The target was a 4-fold beta flower domain-containing protein from Chloroflexota.

Target sequence: MRKFVIDPEKPFFIFDTRGDAHGVKLGPYLYDMRGEYIGYVRGEEYDVYTASGEWIGNLYPDGRIVRKRNYQRRPLDVNRPAPQPRIRITARVPLPPMAADLGFDKVDVLEWDDEIFQRISDLTPDLD

Starting minibinder sequence: GGEEEEEEREARIFELMMFMQYFQNMFAMLAEEAEDMSLEEYERRFEMLRDFFRRILAQGVPNMPEELQELIAETEELLREAEEILRRMQ

Predicted starting complex, target first:
């Protein structure tokens, strides 16, 4: 994946491959389309985490969350931020054209599991 | 009334800000990936992005903030660069 920059001072849509909007990134935080805090993004590779700190993939420039098909689950992030207050999202979102294919070794996380942000993680933190 | 109109304006500004970042990323990526795709694939992706960009902008916003005007202009520059690449491939 080529390097890209998401301006943290501007909102950024989270899409799936079909063009459905699932949420918004503001600063490091992710919100669903109702404005509820659902996760966060960290680092130069835009690692995406659920609110409980479970890594689920990397954010792509087209707004998709992408991971390797054969990824290994990670221990929960011990530095997860506190839950964030709800924000207001009132925009109507026209559907973008369908995104390009990802290739065999990658999956669109929200296309595979559109409930991934709502799941209660069964992982434990790596305290070592 | 006026309160509903201002709320609608603010929502439209928020929406446009979100889409400008998306389009800037998409046009820049398209241009960077041009060497790895056929003319037909590049043209298809460019036309889909351009048409969507025009559809998003069609609604307009009264008293558009200067920051948003600048973002739109930057996005249009990236669109023109992507279009120039298409012209050279033909």
């Amino acid at each position: 994946m080529r390097k890209f920059v998401i301006d943290p001072e501007k909102p950024f849509f989270i899409f799936d491959t079909r063009g459905d909007a699932h949420g918004v990134k503001l600063g490091p935080y992710l919100y669903d389309m109702r404005g509820e805090y659902i996760g966060y993004v960290r680092g130069e590779e835009y690692d995406v985490y659920t609110a409980s700190g479970e890594w689920i993939g990397n954010l792509y420039p087209d707004g998709r969350i992408v991971r390797k098909r054969n990824y290994q689950r990670r221990p929960l992030d011990v530095n997860r931020p506190a839950p964030q207050p709800r924000i207001r999202i009132t925009a109507r979102v026209p559907l973008p054209p369908m995104a390009a294919d990802l290739g065999f070794d990658k999956v669109d996380v929200l296309e595979w599991d559109d409930e991934i942000f709502q799941r209660i993680s069964d992982l434990t933190p790596d305290l070592d | 009334g006026g309160e509903e109109e201002e709320e609608e304006r603010e929502a439209r500004i928020f929406e446009l800000m979100m889409f400008m970042q998306y389009f800037q990323n998409m046009f820049a990526m398209l241009a960077e990936e041009a060497e790895d795709m056929s003319l037909e694939e590049y043209e298809r992706r460019f036309e889909m992005l351009r048409d969507f960009f025009r559809r998003i902008l069609a609604q307009g916003v009264p008293n558009m903030p200067e920051e948003l005007q600048e973002l739109i202009a930057e996005t249009e520059e990236l669109l023109r660069e992507a279009e120039e690449i298409l012209r050279r491939m033909q």

All structures and changes in binding were computed predictions, not measurements.

## Variant 1: Phe19 and Glu67

The starting binder, which served as the first working design, received two edits: Phe19 to Tyr in helix 1 and Glu67 to Lys in helix 3. It could not be placed reliably on the target, so neither original residue had known contacts. The variant was predicted to bind worse and was dropped. Its placement was also uncertain, and the effects of the added hydroxyl and the reversed charge could not be separated.

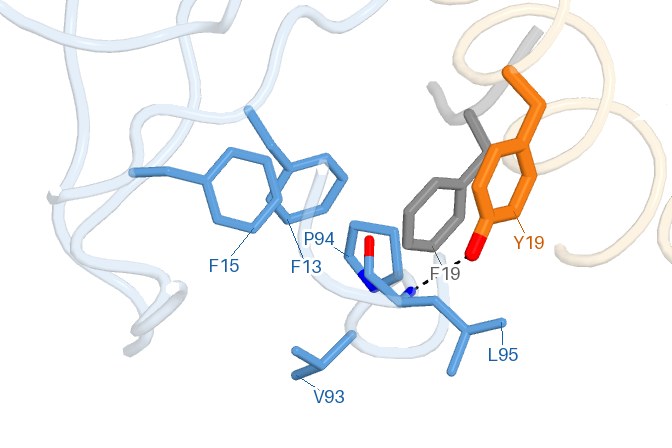
Phe19 to Tyr, with the old side chain in gray, the new one in orange and target Phe13, Phe15, Val93, Pro94 and Leu95 in blue. Here and below, any dashes link polar atoms that lie close in one sampled model; the text counts only contacts that most of the models share.

## Variant 2: Phe19

The edit Phe19 to His gave the binder a smaller, more polar ring at a position with no established partners. Binding was predicted to weaken relative to the working design, which was retained. No dependable model of the complex emerged to explain the loss.

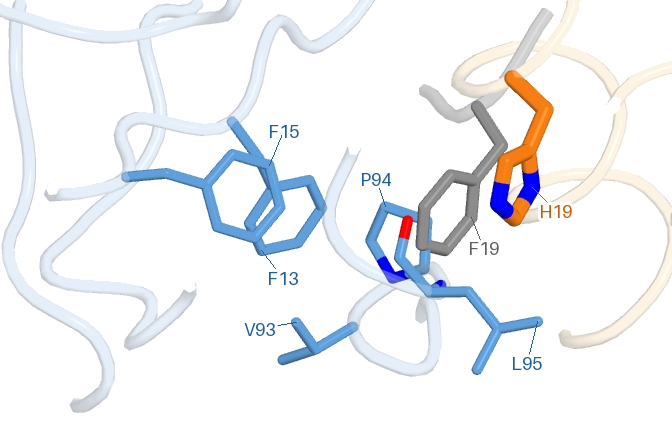
Phe19 to His, with target Phe13, Phe15 and Val93 through Leu95.

## Variant 3: Gln21 and Phe52

Binder Gln21 to Arg added a positive charge to helix 1, and Phe52 to Leu removed a ring from helix 2. What the old residues touched was unknown. Benchmarked against the working design, the variant ranked lower for predicted binding and was set aside. It too lacked a trustworthy placement, leaving the cause open.

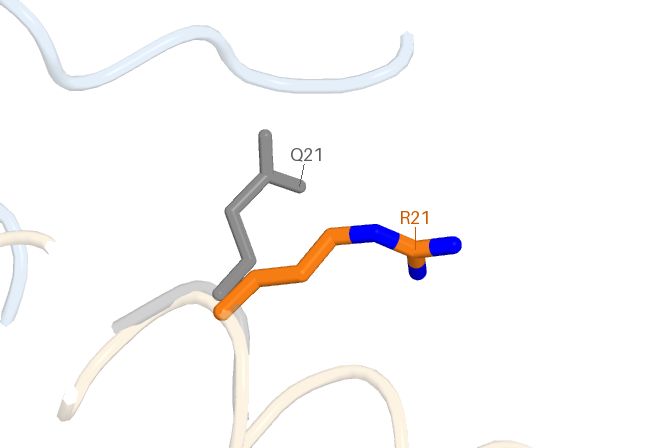
Gln21 to Arg, with the old binder laid onto the new pose and no target residue near enough to draw.

## Variant 4: Met18 and Phe52

Met18 to Ser in helix 1 and Phe52 to Tyr in helix 2 each introduced a hydroxyl where the binder's contacts were unresolved. Carrying both, the binder was predicted to be stronger than the working design, and replaced it.

The complex could now be modelled with confidence. Ser18 rested against target Pro11 and Phe13, while Tyr52 lay along the target loop from Val93 to Pro96 and hydrogen-bonded to the backbone of Val93, Pro94 and Leu95. A small serine may have let the helix approach closely, and tyrosine offered a hydrogen-bonding group that phenylalanine lacked. Neither edit could be credited alone.

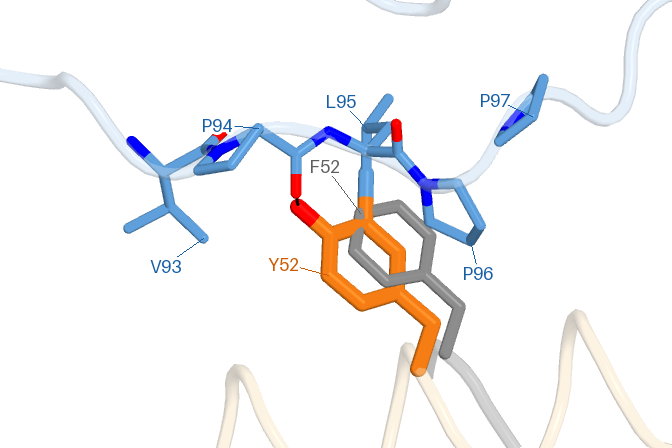
Phe52 to Tyr, with target Val93 through Pro97.

## Variant 5: Glu67

Glu67 to Asp shortened a side chain in binder helix 3 that had formed a salt bridge with target Lys10. Under this edit, the interface was predicted to become stronger, and Asp67 was carried forward.

The aspartate had no consistent target partner. Elsewhere, binder Phe14 gained contact with target Phe13, binder Ser18 hydrogen-bonded to that residue's backbone, and binder Phe19 reached target Pro94. The benefit may therefore have come indirectly, through better seating of helix 1.

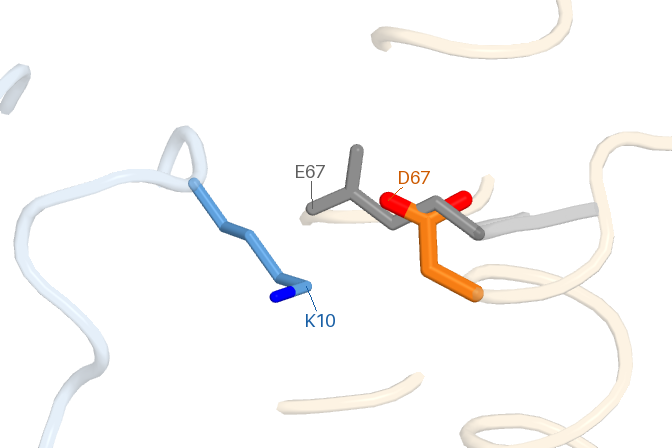
Glu67 to Asp, with target Lys10.

## Variant 6: Tyr22

Tyr22 to Met replaced a helix 1 ring that touched target Asp62 and Pro97 and hydrogen-bonded to the backbone of Met98. The variant was expected to bind about as tightly as the working design and was not adopted.

Met22 kept only the Asp62 contact. Several other binder contacts disappeared, but binder Glu10 formed a salt bridge with target Arg88 and binder Glu15 met target Arg92. The gains may have offset the losses.

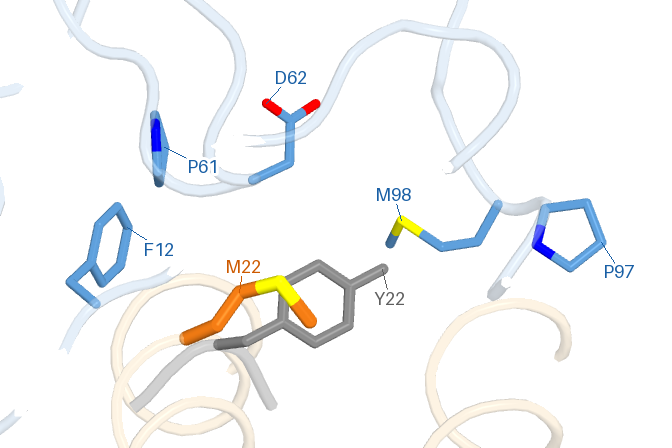
Tyr22 to Met, with target Phe12, Pro61, Asp62, Pro97 and Met98.

## Variant 7: Asn25, Met48 and Leu49

The binder edits were Asn25 to Gln in helix 1, and Met48 to Leu and Leu49 to Ile in helix 2. Asn25 had hydrogen-bonded to the backbone of target Pro61, and the other two had touched target Met98. The variant was predicted to bind far worse and was dropped.

It had no reliable bound position. The longer glutamine might have misplaced the hydrogen-bonding amide, but any of these seemingly conservative edits could have been responsible.

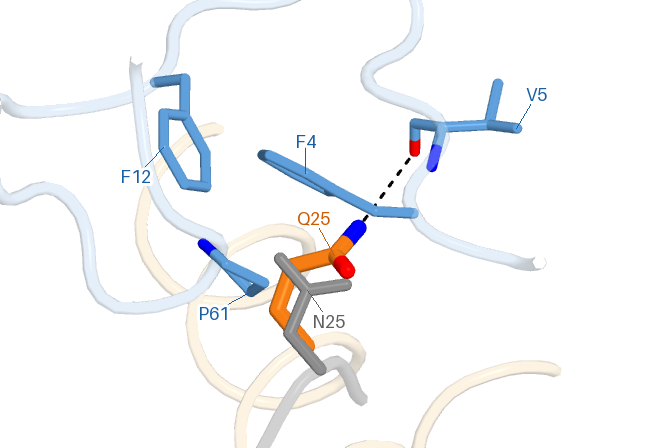
Asn25 to Gln, with target Phe4, Val5, Phe12 and Pro61.

## Variant 8: Phe19

Phe19 to Asn removed a binder ring nestled against target Phe13, Phe15, Pro94 and Leu95. The prediction was for weakened binding, so the working design stood. The complex could no longer be modelled confidently. A short, polar amide was plausibly a poor partner for this largely nonpolar patch.

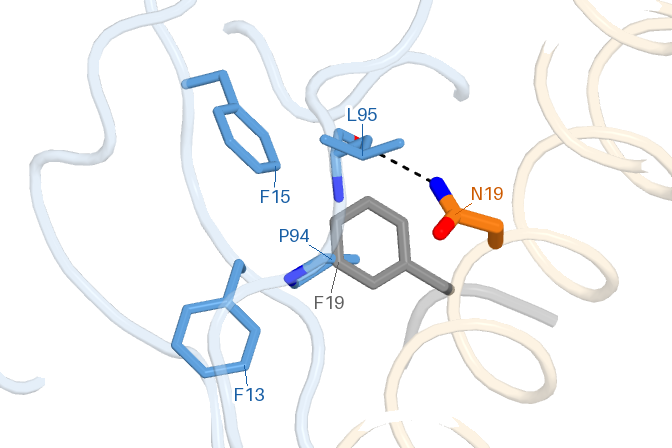
Phe19 to Asn, with target Phe13, Phe15, Pro94 and Leu95.

## Variant 9: Phe14 and Glu33

Binder helix 1 received Phe14 to Val and Glu33 to Thr. Phe14 had contacted target Pro11, Phe13, Val24, Leu26 and Ala91, whereas Glu33 only grazed target Arg2. Against the working design, the variant ranked far lower for predicted binding and was discarded.

Its placement became uncertain. Valine was probably too short to cover the hydrophobic surface beneath the ring, although that edit was not tested alone. Both new residues were also beta-branched, a shape generally unfavorable in helices.

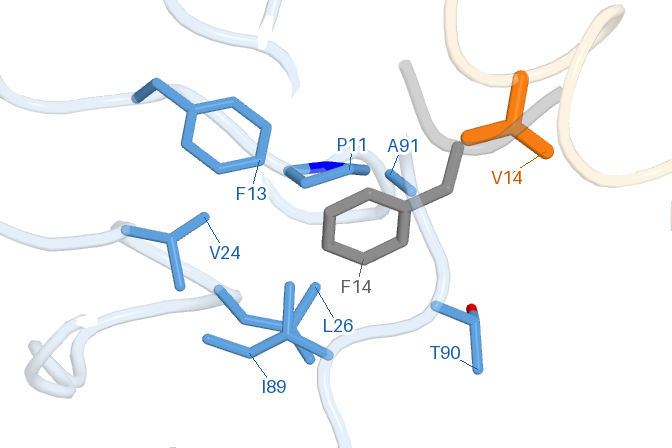
Phe14 to Val, with target Pro11, Phe13, Val24, Leu26 and Ile89 through Ala91.

## Variant 10: Glu15 and Met17

In helix 1, Glu15 to Met altered a residue lying against target Phe13 and Ala91, and Met17 to Tyr altered one touching target Pro11. Carrying the pair, the binder was modelled as stronger than the working design and took its place.

Met15 contacted target Pro94, and Tyr17 spanned target Lys10 and Pro11. Binder Asp67 gained a salt bridge with Lys10, while some contacts with target Leu95 and Met98 were lost. Removing a charge from nonpolar surroundings and adding a broad ring could each have helped.

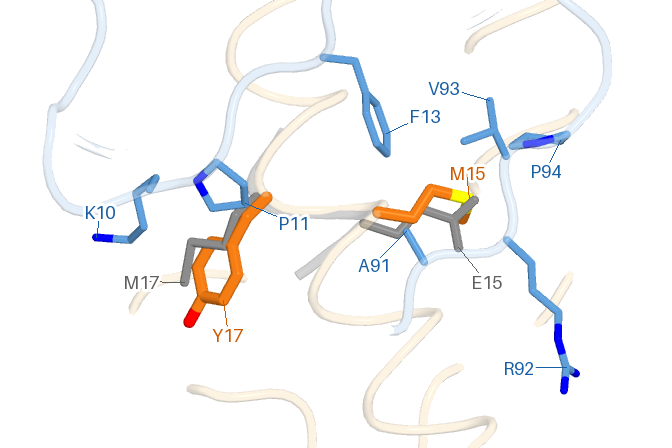
Glu15 to Met and Met17 to Tyr, with target Lys10, Pro11, Phe13 and Ala91 through Pro94.

## Variant 11: Glu32

Glu32 to Ala trimmed a helix 1 side chain that had made a salt bridge with target Arg2. Under this edit, the computed interface became stronger, and Ala32 joined the working design.

Alanine only brushed Arg2, and binder Phe19 lost contact with target Pro94, so the contacts did not explain the gain. Alanine's preference for helices may have outweighed the value of the ion pair.

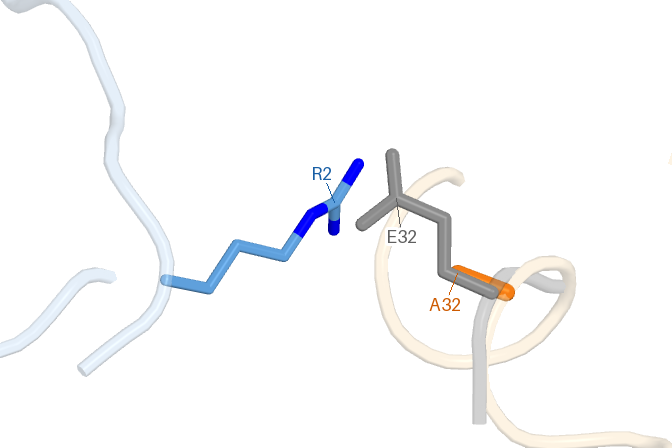
Glu32 to Ala, with target Arg2.

## Variant 12: Met15

Met15 to Glu restored the binder's original residue where methionine now touched target Phe13 and Pro94. The variant was expected to bind more weakly than the working design, so Met15 stayed.

Glu15 contacted target Phe13 and Ala91 and hydrogen-bonded to the backbone of Arg92 and Val93. However, binder Phe19 parted from target Phe15 and Val93, and binder Tyr52 lost its hydrogen bond to target Pro94. This reversal isolated a benefit of Met15 and suggested that accommodating the carboxylate disturbed neighboring contacts.

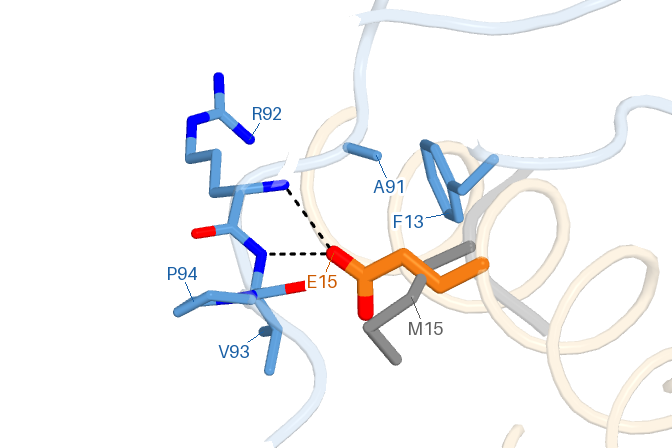
Met15 to Glu, with target Phe13 and Ala91 through Pro94.

## Variant 13: Met29, Arg54 and Leu71

Each binder helix received one edit: Met29 to Leu, Arg54 to Glu and Leu71 to Met. Met29 had touched target Pro61, while the others had no persistent target contacts. The variant was predicted to bind better and was kept as the working design.

Leu29 lay against target Arg2, Met71 skimmed target Lys10, and Glu54 remained without a steady partner. Binder Phe19 regained target Pro94, and binder Tyr52 hydrogen-bonded to the backbone of target Leu95. A better fit along that loop was a possible cause, though not traceable to one edit.

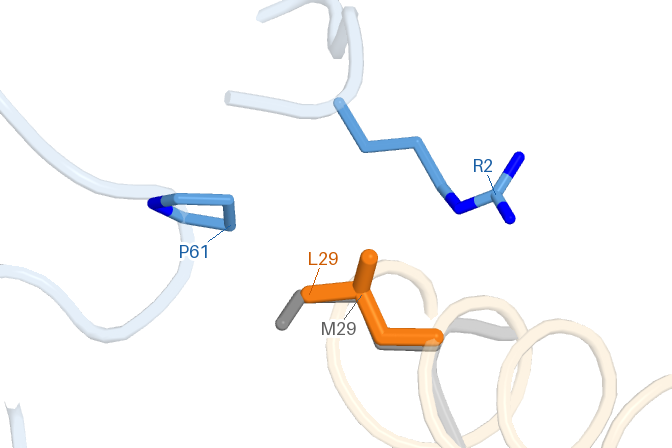
Met29 to Leu, with target Arg2 and Pro61.

## Variant 14: Phe19

Phe19 to His was tried again, with the binder's phenylalanine now contacting target Phe13, Phe15, Val93 and Pro94. Predicted binding improved relative to the working design, and His19 was carried forward.

Histidine touched only target Phe13, so the contacts offered no clear reason. The same edit had been unfavorable in the starting binder, suggesting that its value depended on the surrounding sequence.

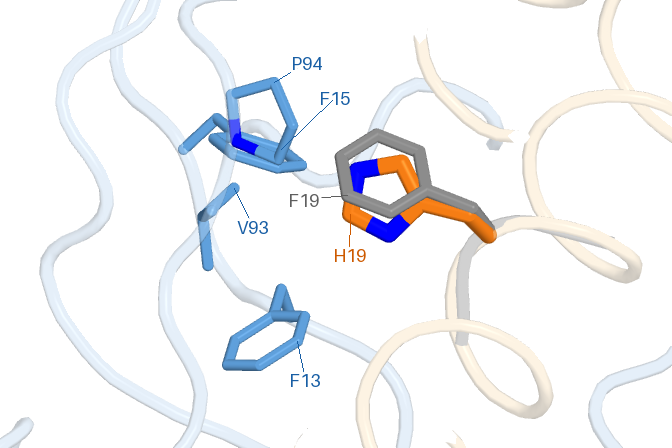
Phe19 to His, with target Phe13, Phe15, Val93 and Pro94.

## Variant 15: His19, Ala32 and Met48

His19 to Ile, Ala32 to Trp and Met48 to Tyr changed binder residues that touched target Phe13, Arg2 and Pro97, respectively. Benchmarked against the working design, the variant ranked far lower for computed binding and was rejected.

Ile19 contacted target Phe13 and Phe15, and Tyr48 contacted target Pro97 and Met98. Trp32 found no stable partner, and binder Phe14 lost target Phe13. The new shapes may have unseated helix 1, but no single edit could be blamed.

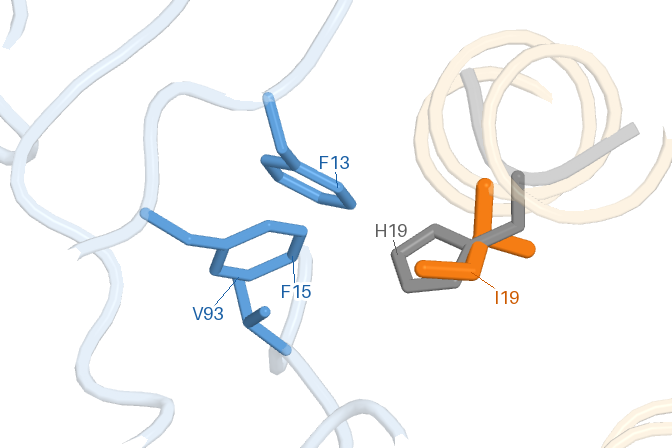
His19 to Ile, with target Phe13, Phe15 and Val93.

## Variant 16: Gln21

Gln21 to Tyr replaced a helix 1 amide that hydrogen-bonded to the backbone of target Asp7 and Pro11 and leaned on Phe12. Carrying tyrosine, the binder was predicted to be far weaker than the working design, which kept Gln21.

No credible bound arrangement remained. Glutamine's slender amide could both donate and accept hydrogen bonds, and a bulky ring probably could not reproduce their geometry in the same space.

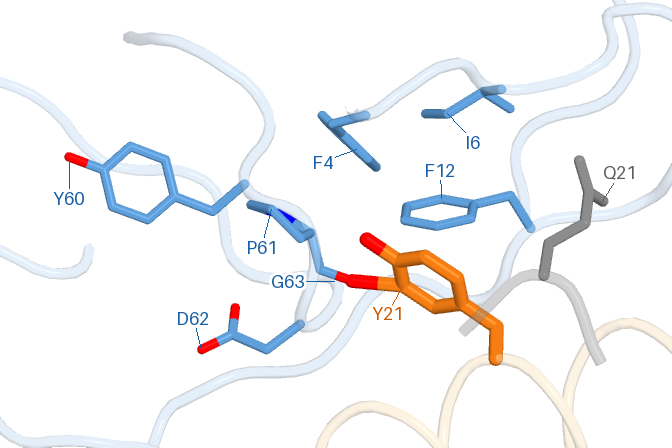
Gln21 to Tyr, with target Phe4, Ile6, Phe12 and Tyr60 through Gly63.

## Variant 17: Glu7

Glu7 to Gly removed a side chain early in helix 1 that formed a salt bridge with target Arg88. Under this edit, the modelled interface became neither clearly stronger nor weaker, and the working design kept Glu7. Glycine made only glancing contact with target Arg88 and Thr90, implying that the salt bridge had contributed little.

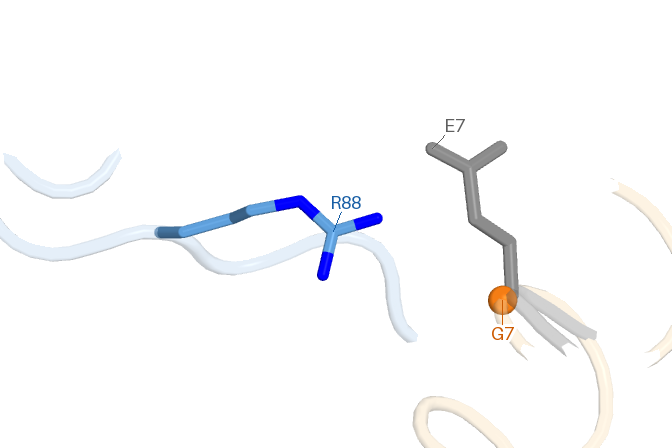
Glu7 to Gly, with target Arg88.

## Variant 18: Tyr52 and Met71

The binder edits were Tyr52 to Asp and Met71 to Lys. Tyr52 had covered target Pro94 through Pro97 and hydrogen-bonded to the Pro94 backbone, while Met71 scarcely reached target Lys10. The variant was expected to bind more weakly than the working design and was not retained.

Asp52 made no lasting target contact, and Lys71 formed a salt bridge with target Asp7. Binder Gln21 exchanged its backbone hydrogen bond to target Pro11 for one to Val5. Losing the ring from the proline-rich loop was the likelier cause, although the edits were not separated.

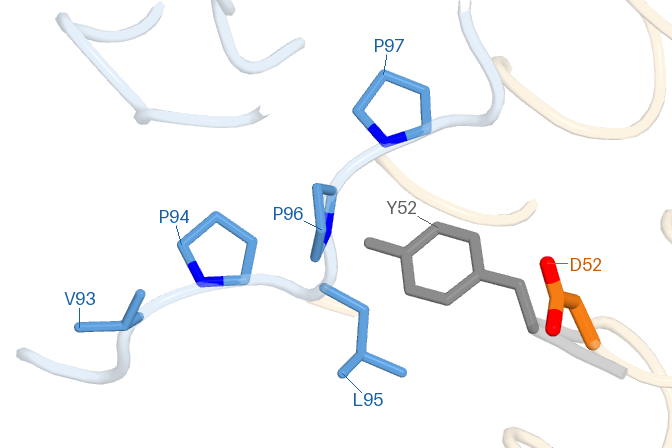
Tyr52 to Asp, with target Val93 through Pro97.

## Variant 19: Ser18

Ser18 to Ala removed the hydroxyl from a binder residue that touched target Pro11, Phe12 and Phe13 and hydrogen-bonded to the Phe13 backbone. The variant was predicted to bind worse than the working design and was dropped.

Ala18 still touched Pro11 and Phe13 but lacked that bond, and a new one from binder Gln21 to the backbone of target Lys10 apparently did not compensate. Serine therefore seemed to contribute through its hydroxyl, beyond simply being small.

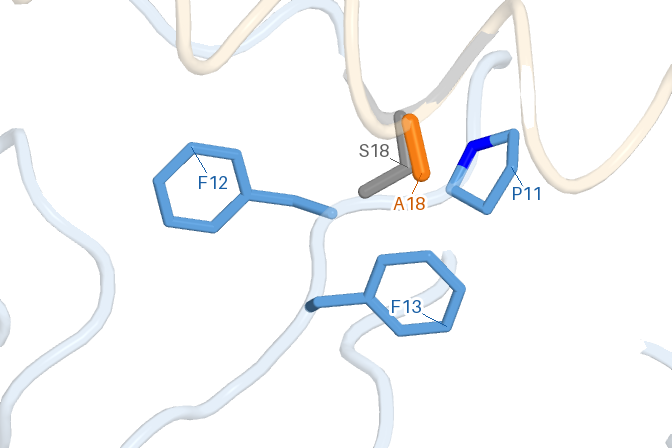
Ser18 to Ala, with target Pro11, Phe12 and Phe13.

## The resulting design

The best design overall was variant 14, which had a confidently modelled interface and was predicted to bind far better than the starting binder.

Final sequence: GGEEEEEEREARIFMLYSHMQYFQNMFALLAAEAEDMSLEEYERRFEMLRDYFERILAQGVPNMPEDLQEMIAETEELLREAEEILRRMQ

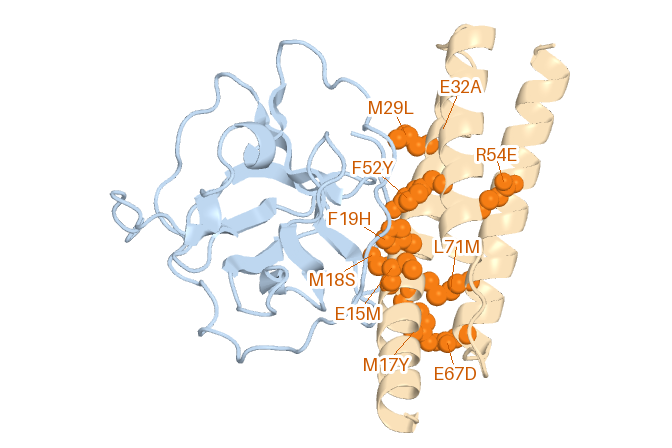
The whole final complex, with the target in pale blue, the binder in pale orange and side chains that differ from the start as orange spheres.

The predictions favored a binder whose first helix combined nonpolar packing with hydrogen bonds to the target's backbone. Binder Phe14 supplied a large ring against target Pro11, Phe13 and Val24, and uncharged Met15 bridged target Phe13 and Pro94. A small hydroxyl at Ser18 and amides at Gln21 and Asn25 engaged the target backbone at Phe13, at Asp7 and Pro11, and at Pro61, respectively. On helix 2, Tyr52 offered both a ring and a hydroxyl to the target's proline-rich loop. Single edits supported Met15, Ser18 and Gln21, whereas the evidence for Phe14, Asn25 and Tyr52 came from combined edits.

The predictions also favored the shorter binder residues Ala32 and Asp67, and favored His19 only in the later sequence context. They argued against glutamate at binder position 15, alanine at 18, asparagine at 19 and a bulky ring at 21, and probably against removing the rings at 14 and 52. Salt bridges to target Arg2 and Arg88 appeared expendable, while close packing and backbone hydrogen bonds seemed the features most worth preserving.